Designing a nanobody against Conidiobolus coronatus thioredoxin

The target is thioredoxin from Conidiobolus coronatus: MIHEVTSEKEFNQTLQENETVIYDFSAEWCGPCRYIEPVVMELSEAYTDVKVYKLDVDKVSSVAESQRIRAMPTLKLYKNGQPVHEVIGPDQKAIENLFHN

The starting binder is a nanobody (VHH): QVQLVESGGGLVQTGDSLRLSCAASGRTLSNYAFGWFRQAPGKERELVAAIYERYDFTYYADFAKGRFTISRDNAKNMLYLRMSSLKPEDTAVYYCAAIYVNRVSKGSDNFDYWGQGTQVTVSS

Predicted complex (target, then binder):
Amino acid sequence: MIHEVTSEKEFNQTLQENETVIYDFSAEWCGPCRYIEPVVMELSEAYTDVKVYKLDVDKVSSVAESQRIRAMPTLKLYKNGQPVHEVIGPDQKAIENLFHN
Amino acid sequence: QVQLVESGGGLVQTGDSLRLSCAASGRTLSNYAFGWFRQAPGKERELVAAIYERYDFTYYADFAKGRFTISRDNAKNMLYLRMSSLKPEDTAVYYCAAIYVNRVSKGSDNFDYWGQGTQVTVSS
């Protein structure tokens, strides 16, 4: 199960504590977000050196704004606290490739 | 280009059921998700329900769960909202809307096409 981050403080802490992080930015009303959930979970279990978190853009709007999330789903890869790649939309192959970086 | 025309609104009593219809026309309708929004006097437009057929997914707002059902008839290019156990607080203008399915954004700002709305009034 992917841990949902519910505050800006927690978001910042996860990026400080982990070398490689992928955030899944989503919302409850987002159909394509639900479509990719099984793939993201499988990848998170296969790539154990990548910490995967989920954030609801309605619940933590300050982070959604600071990370410039304009559409869902957005998956962002962070290395050492810095955003390095992102995938916008439910493109399963692109999401798989994100885990290979 | 998608055109949306709502119908089926009217005056009903508390506890009644009502079915709203939305006729959709345009090219490549299969590339769109569809939803119903409502706007009560003095309030912002809010999402009621959405259907993403490509992803076999429906969403309902908390106030709609258990009372409202969204559905689509692709042969007729119709979208429906069946509302049951209606309450006075359901009084609003109801809008049909469409958005391209590749990615979604929050709220009404990102729905690409809108109907003109149909009034639903629920008396006590």

Residues are numbered sequentially along each chain, without an antibody numbering scheme. All structures and binding outcomes here are computed predictions, not laboratory measurements.

The site centers on the target's Trp29-Cys30-Gly31-Pro32 stretch, part of the redox motif typical of thioredoxins. Glu28 and the helical residues Arg34 and Tyr35 flank it, and neighboring loops add Asp58, Ile69 through Pro73, Gly89 and Pro90.

In the starting binder, Tyr52, Tyr55, Phe57 and Tyr59 of CDR2 cover the motif and its flanks, while framework Leu47 rests on target Trp29. CDR3 contributes Arg103 through Lys106, with Ser105 hydrogen bonded to the backbone of target Arg70 and Lys106 forming a salt bridge to target Asp58. Each mutant is built on and compared with the reference, meaning the best design so far.

Mutant 1. Is predicted binding better after Tyr55Thr, or not? Result: Not. It's worse. In the reference, this CDR2 tyrosine lies against target Gly31, Pro32 and Tyr35. With threonine, the binder has no reliable predicted placement. Glycine and proline offer a surface that suits a flat ring, and a short side chain probably cannot cover it. The starting design remains the reference.

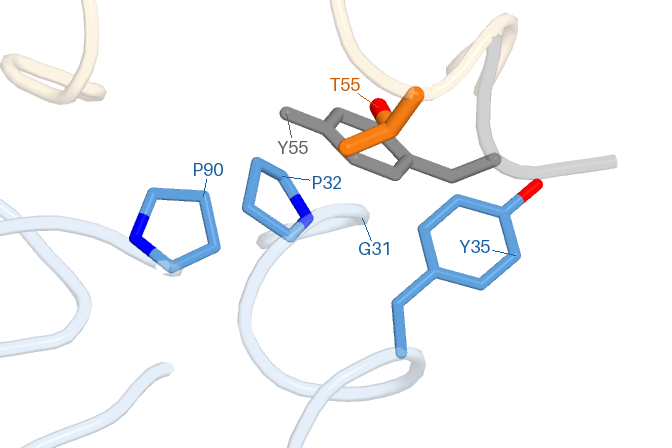
Tyr55Thr beside target Gly31, Pro32, Tyr35 and Pro90, with the old side chain gray, the new one orange and target residues blue. In every panel, a dashed line is a polar contact in that particular model; the description keeps to bonds found in a majority of the models.

Mutant 2. What happens to binding in the Val104Met mutant? Result: It is predicted to go down. Val104, in CDR3, nestles against target Trp29, Cys30 and Pro32, and its backbone hydrogen bonds to that of target Met72. The methionine version yields no trustworthy complex. A longer, flexible side chain may fit poorly where the two backbones come so close, so valine stays.

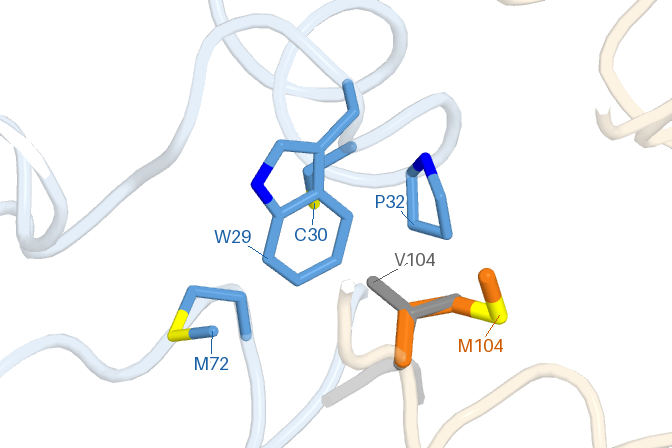
Val104Met with target Trp29, Cys30, Pro32 and Met72.

Mutant 3. Would Tyr55Val be a step backward for this binder? Result: Yes, predicted binding worsens. The ring that covers target Gly31, Pro32 and Tyr35 is gone again, and the binder's position becomes uncertain. Valine is a nonpolar near match for threonine in shape, so their shared outcome suggests that the trouble is lost surface more than polarity. The reference is unchanged.

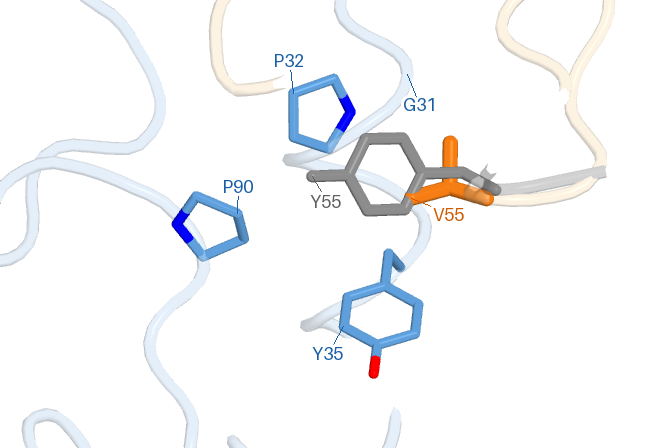
Tyr55Val laid onto the reference pose, with target Gly31, Pro32, Tyr35 and Pro90.

Mutant 4. Is predicted binding better after Phe57Thr + Val101Ile + Asn102Gln, or not? Result: Not. It's worse. In the reference, Phe57 of CDR2 leans on target Gly31 and Arg34. In CDR3, Val101 only grazes target Pro32, and Asn102 brushes target Gly89 and Pro90. The mutant has no dependable pose. Losing the ring is a plausible cause, but the substitutions cannot be judged separately, and none is kept.

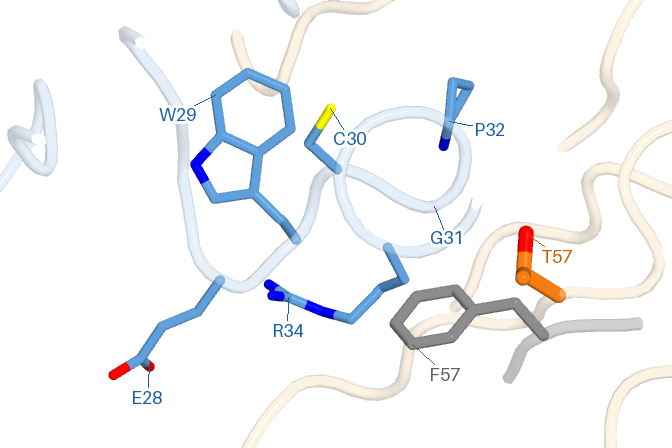
Phe57Thr with target Glu28 through Pro32 and Arg34.

Mutant 5. What happens to binding in the Phe57Leu mutant? Result: It is expected to drop. Here position 57 changes alone, and the prediction again fails to settle on an arrangement. Leucine is hydrophobic too, but it may lack the reach to replace phenylalanine against target Gly31 and Arg34. The starting design is still the reference.

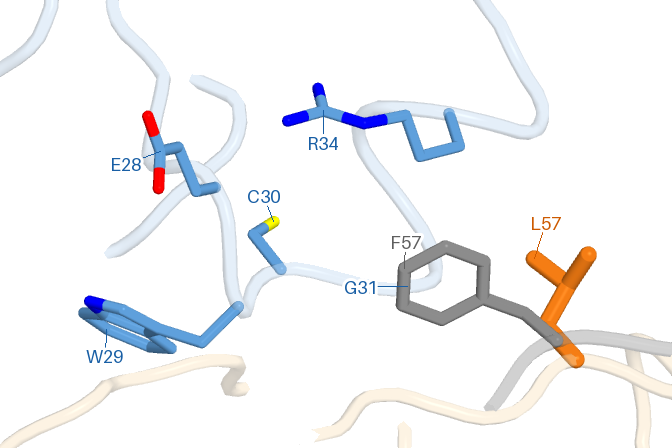
Phe57Leu laid onto the reference pose, with target Glu28 through Gly31 and Arg34.

Mutant 6. Would Tyr55Trp + Gly107Phe + Asp109Glu be a step backward? Result: No, a large step forward in predicted binding. Trp55 keeps the contact with target Gly31 and Pro32, though not Tyr35. In CDR3, where Gly107 only skimmed target Trp29, Phe107 packs against target Arg70. Asp109 had no stable partner, whereas the longer Glu109 forms a salt bridge with that same arginine. Arginine suits this pairing, since it offers both a surface for a ring and a positive charge for an acid.

The wider interface shifts too. Binder Asn102 now meets target Pro90, Ser105 meets target Ala71, and Asn110 hydrogen bonds to the backbone of target Arg70. Binder Leu47 leaves target Trp29, and Tyr52 loses its hydrogen bond to the Trp29 backbone and its contact with Gly31. No single substitution can take the credit, and all three enter the new reference.

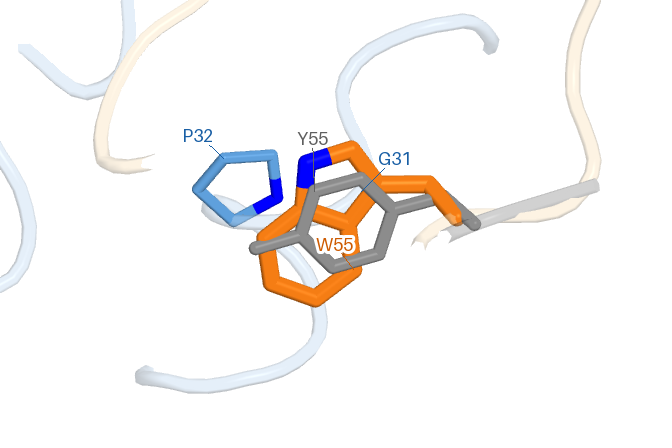
Tyr55Trp with target Gly31 and Pro32, the old binder laid onto the new pose.

Mutant 7. Is predicted binding better after Tyr52Trp, or not? Result: Not better; about the same. Tyr52, in CDR2, now only just reaches target Trp29, and the larger tryptophan packs against it. Binder Phe57 also picks up target Cys30 and Gly31, and binder Arg103 picks up target Ala71. The added contacts bring no clear predicted benefit, so the reference keeps Tyr52.

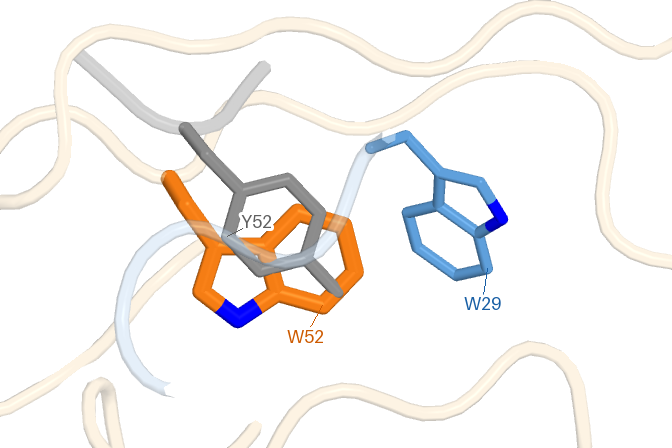
Tyr52Trp beside target Trp29.

Mutant 8. What happens to binding in the Phe57Arg mutant? Result: It is predicted to go up. In the current reference, Phe57 rests on target Trp29. Arginine preserves that packing and adds a hydrogen bond to the backbone of target Glu28. Its length and flat, charged tip may let it lie along the tryptophan while reaching a polar partner. Leucine offers no such tip, although it was tried on a different reference. Arg57 is carried forward.

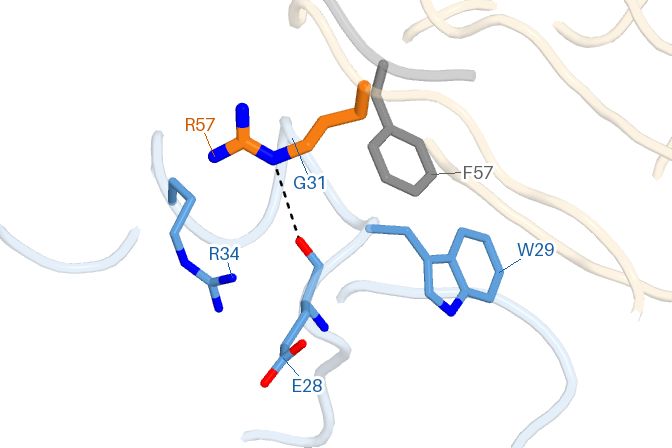
Phe57Arg with target Glu28, Trp29, Gly31 and Arg34.

Mutant 9. Would Phe107Asp be a step backward? Result: Yes, modelled binding worsens. Aspartate still touches target Arg70 and even forms a salt bridge with it, while binder Arg57 loses its hydrogen bond to target Glu28. With binder Glu109 already paired to Arg70 in the reference, a second acid may be worth less than the broad ring it replaces. Phe107 stays.

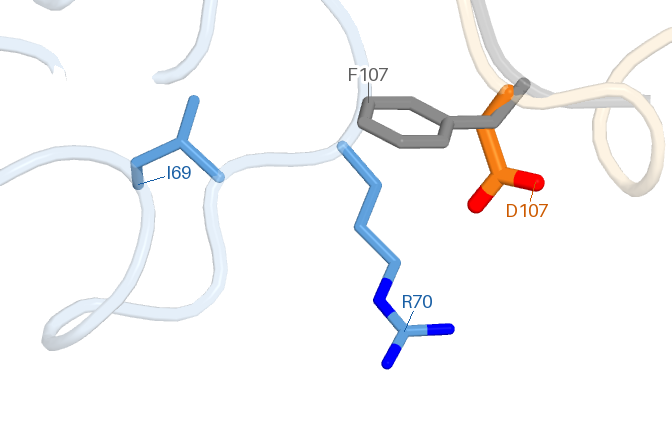
Phe107Asp with target Ile69 and Arg70.

Mutant 10. Is predicted binding better after Val104Leu, or not? Result: Not. It's far worse. Val104 fits among target Trp29, Cys30, Pro32 and Met72 while holding its backbone hydrogen bond to Met72. Leucine is just one carbon larger, yet no convincing complex emerges. Together with methionine, this suggests a tight space that favors valine's compact, branched shape. The reference stands.

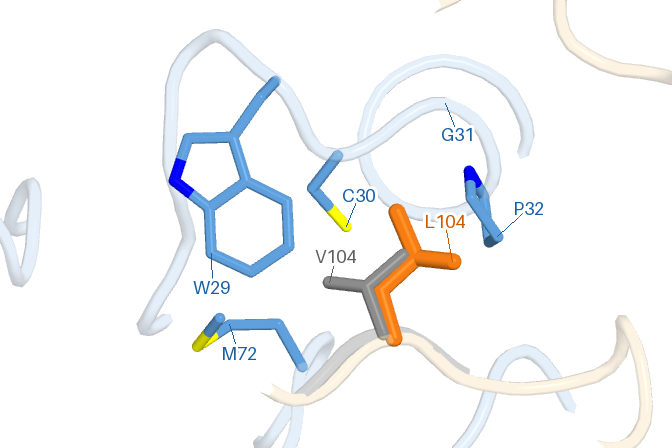
Val104Leu with target Trp29 through Pro32 and Met72.

Mutant 11. What happens to binding with Tyr52Trp, now that the reference carries Arg57? Result: It is predicted to fall sharply. Tyr52 packs against target Trp29 in this reference, and with tryptophan the binder cannot be placed with confidence. The same substitution was neutral alongside Phe57. Tryptophan and Arg57 may compete for room around target Trp29, though no reliable structure shows this. The substitution is dropped.

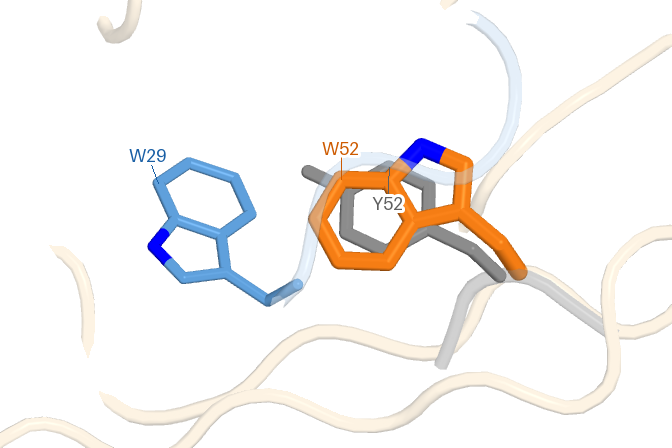
Tyr52Trp laid onto the reference pose, beside target Trp29.

Mutant 12. Would Glu109Leu be a step backward? Result: Yes, predicted binding becomes much worse. Leucine cannot make the glutamate's salt bridge to target Arg70, and the pose is no longer well defined. Because this substitution comes alone, it supports the inference that the charge pair is an important anchor. Glu109 is retained.

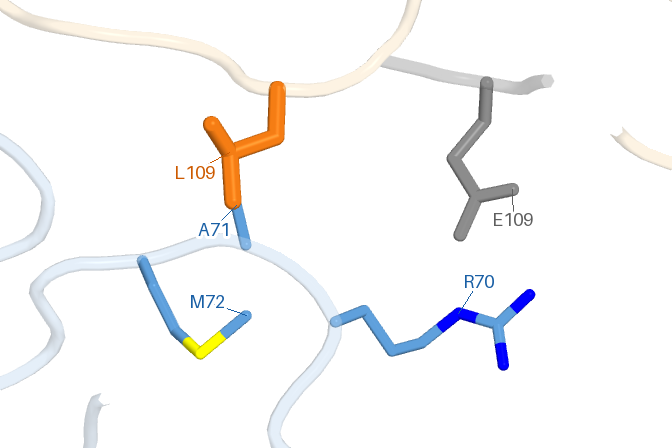
Glu109Leu laid onto the reference pose, with target Arg70, Ala71 and Met72.

Mutant 13. Is predicted binding better after Trp55Met, or not? Result: Not. It's worse. Trp55 covers target Gly31 and Pro32, whereas methionine makes no lasting contact with the target. Binder Val104 also loses touch with target Pro32. As with threonine and valine, the likely lesson is that this patch prefers a broad aromatic face. Trp55 stays.

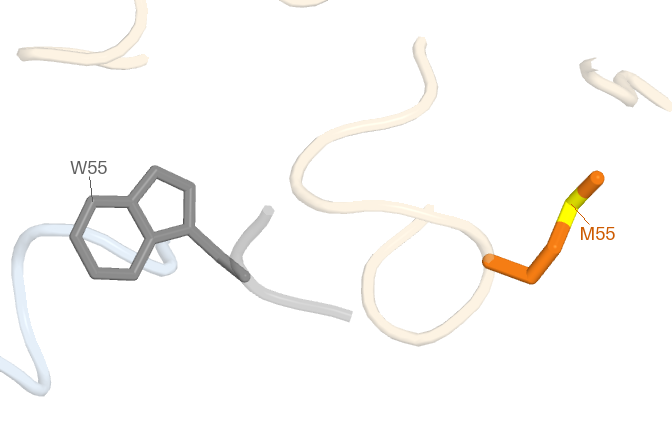
Trp55Met, the old binder laid onto the new pose, with no target residue close enough to be drawn.

Mutant 14. What happens to binding in the Tyr52Asp mutant? Result: It is expected to rise. Tyrosine packs against target Trp29, but aspartate has no steady target partner, and binder Val104 loses its contact with target Pro32. The contacts do not explain the gain. A smaller residue might ease crowding near binder Arg57, or its negative charge might steady that arginine, but both ideas are conjecture. Asp52 joins the reference.

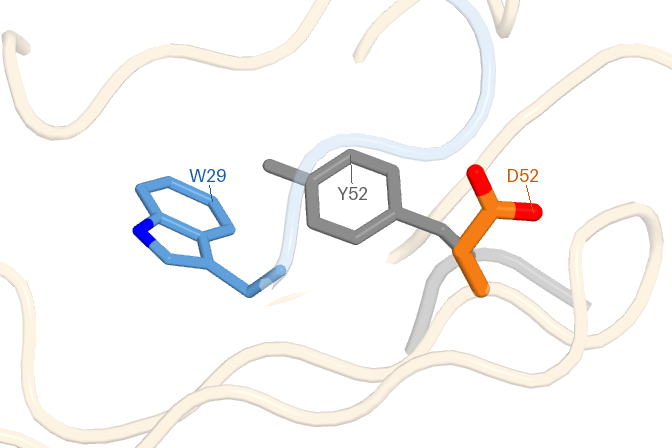
Tyr52Asp beside target Trp29.

Mutant 15. Would Trp55Leu + Val104Phe + Ser105Val be a step backward? Result: Yes, computed binding worsens greatly. In the reference, Trp55 covers target Gly31, Pro32 and Tyr35, and Val104 sits against target Trp29, Cys30 and Met72. Ser105 touches target Ala71 and hydrogen bonds to the backbone of target Arg70. The mutant gives no credible pose. Removing the ring at 55 and enlarging 104 both echo earlier losses, but the blame cannot be divided. None of these substitutions is kept.

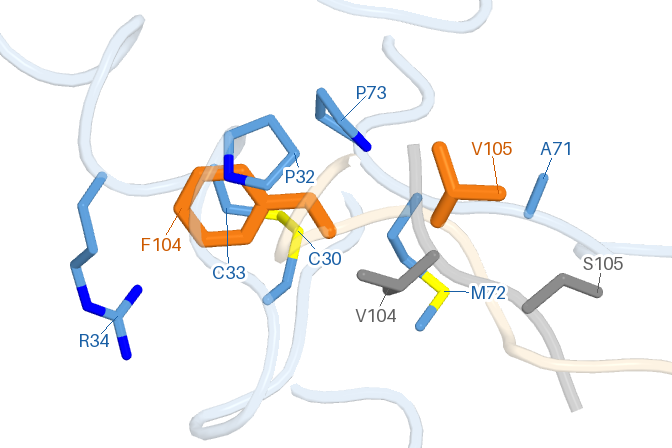
Val104Phe + Ser105Val laid onto the reference pose, with target residues including Cys30, Pro32, Ala71 and Met72.

Mutant 16. Is predicted binding better after Tyr59Met + Val104Ala + Glu109Asn, or not? Result: Not. It's far worse. The mutant removes the CDR2 ring that Tyr59 lays on target Trp29, shrinks the side chain facing target Trp29, Cys30 and Met72, and neutralizes the partner of target Arg70. Its placement is left unresolved. Any of these changes could contribute, and the reference stays as it is.

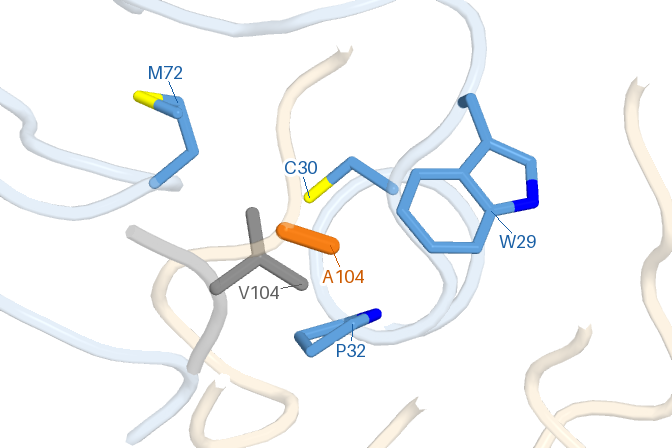
Val104Ala with target Trp29, Cys30, Pro32 and Met72.

The best design overall is mutant 14, which carries Tyr52Asp + Tyr55Trp + Phe57Arg + Gly107Phe + Asp109Glu. It has a confidently modelled interface and far better predicted binding than the starting design.

Its sequence is: QVQLVESGGGLVQTGDSLRLSCAASGRTLSNYAFGWFRQAPGKERELVAAIDERWDRTYYADFAKGRFTISRDNAKNMLYLRMSSLKPEDTAVYYCAAIYVNRVSKFSENFDYWGQGTQVTVSS

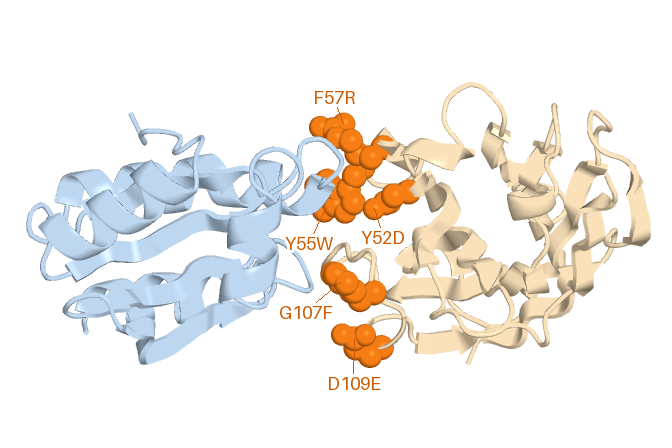
The final complex, with the target pale blue, the binder pale orange and the side chains that differ from the start as orange spheres.

So what does this target want from a binder? Around the redox motif, the predictions favor an aromatic ring at binder position 55, with tryptophan covering target Gly31, Pro32 and Tyr35 in the final design. Target Trp29 is surrounded by binder Arg57, Tyr59, Val104 and Lys106. Arginine is preferred to phenylalanine at 57, although its hydrogen bond to target Glu28 does not persist in the final model. At 104, compact valine is favored, its backbone paired with that of target Met72.

At target Arg70, the predictions favor a ring at binder position 107 and glutamate at 109, accompanied by hydrogen bonds from Ser105 and Asn110 to the arginine's backbone. Binder Lys106 pairs with target Asp58 and Asn102 rests on target Pro90, though neither is tested alone.

The predictions argue against nonaromatic residues at 55, longer side chains at 104, aspartate in place of the ring at 107 and loss of the charge at 109. With Arg57 present, they also argue against tryptophan at 52, where a small aspartate with no steady target contact fares better than either ring.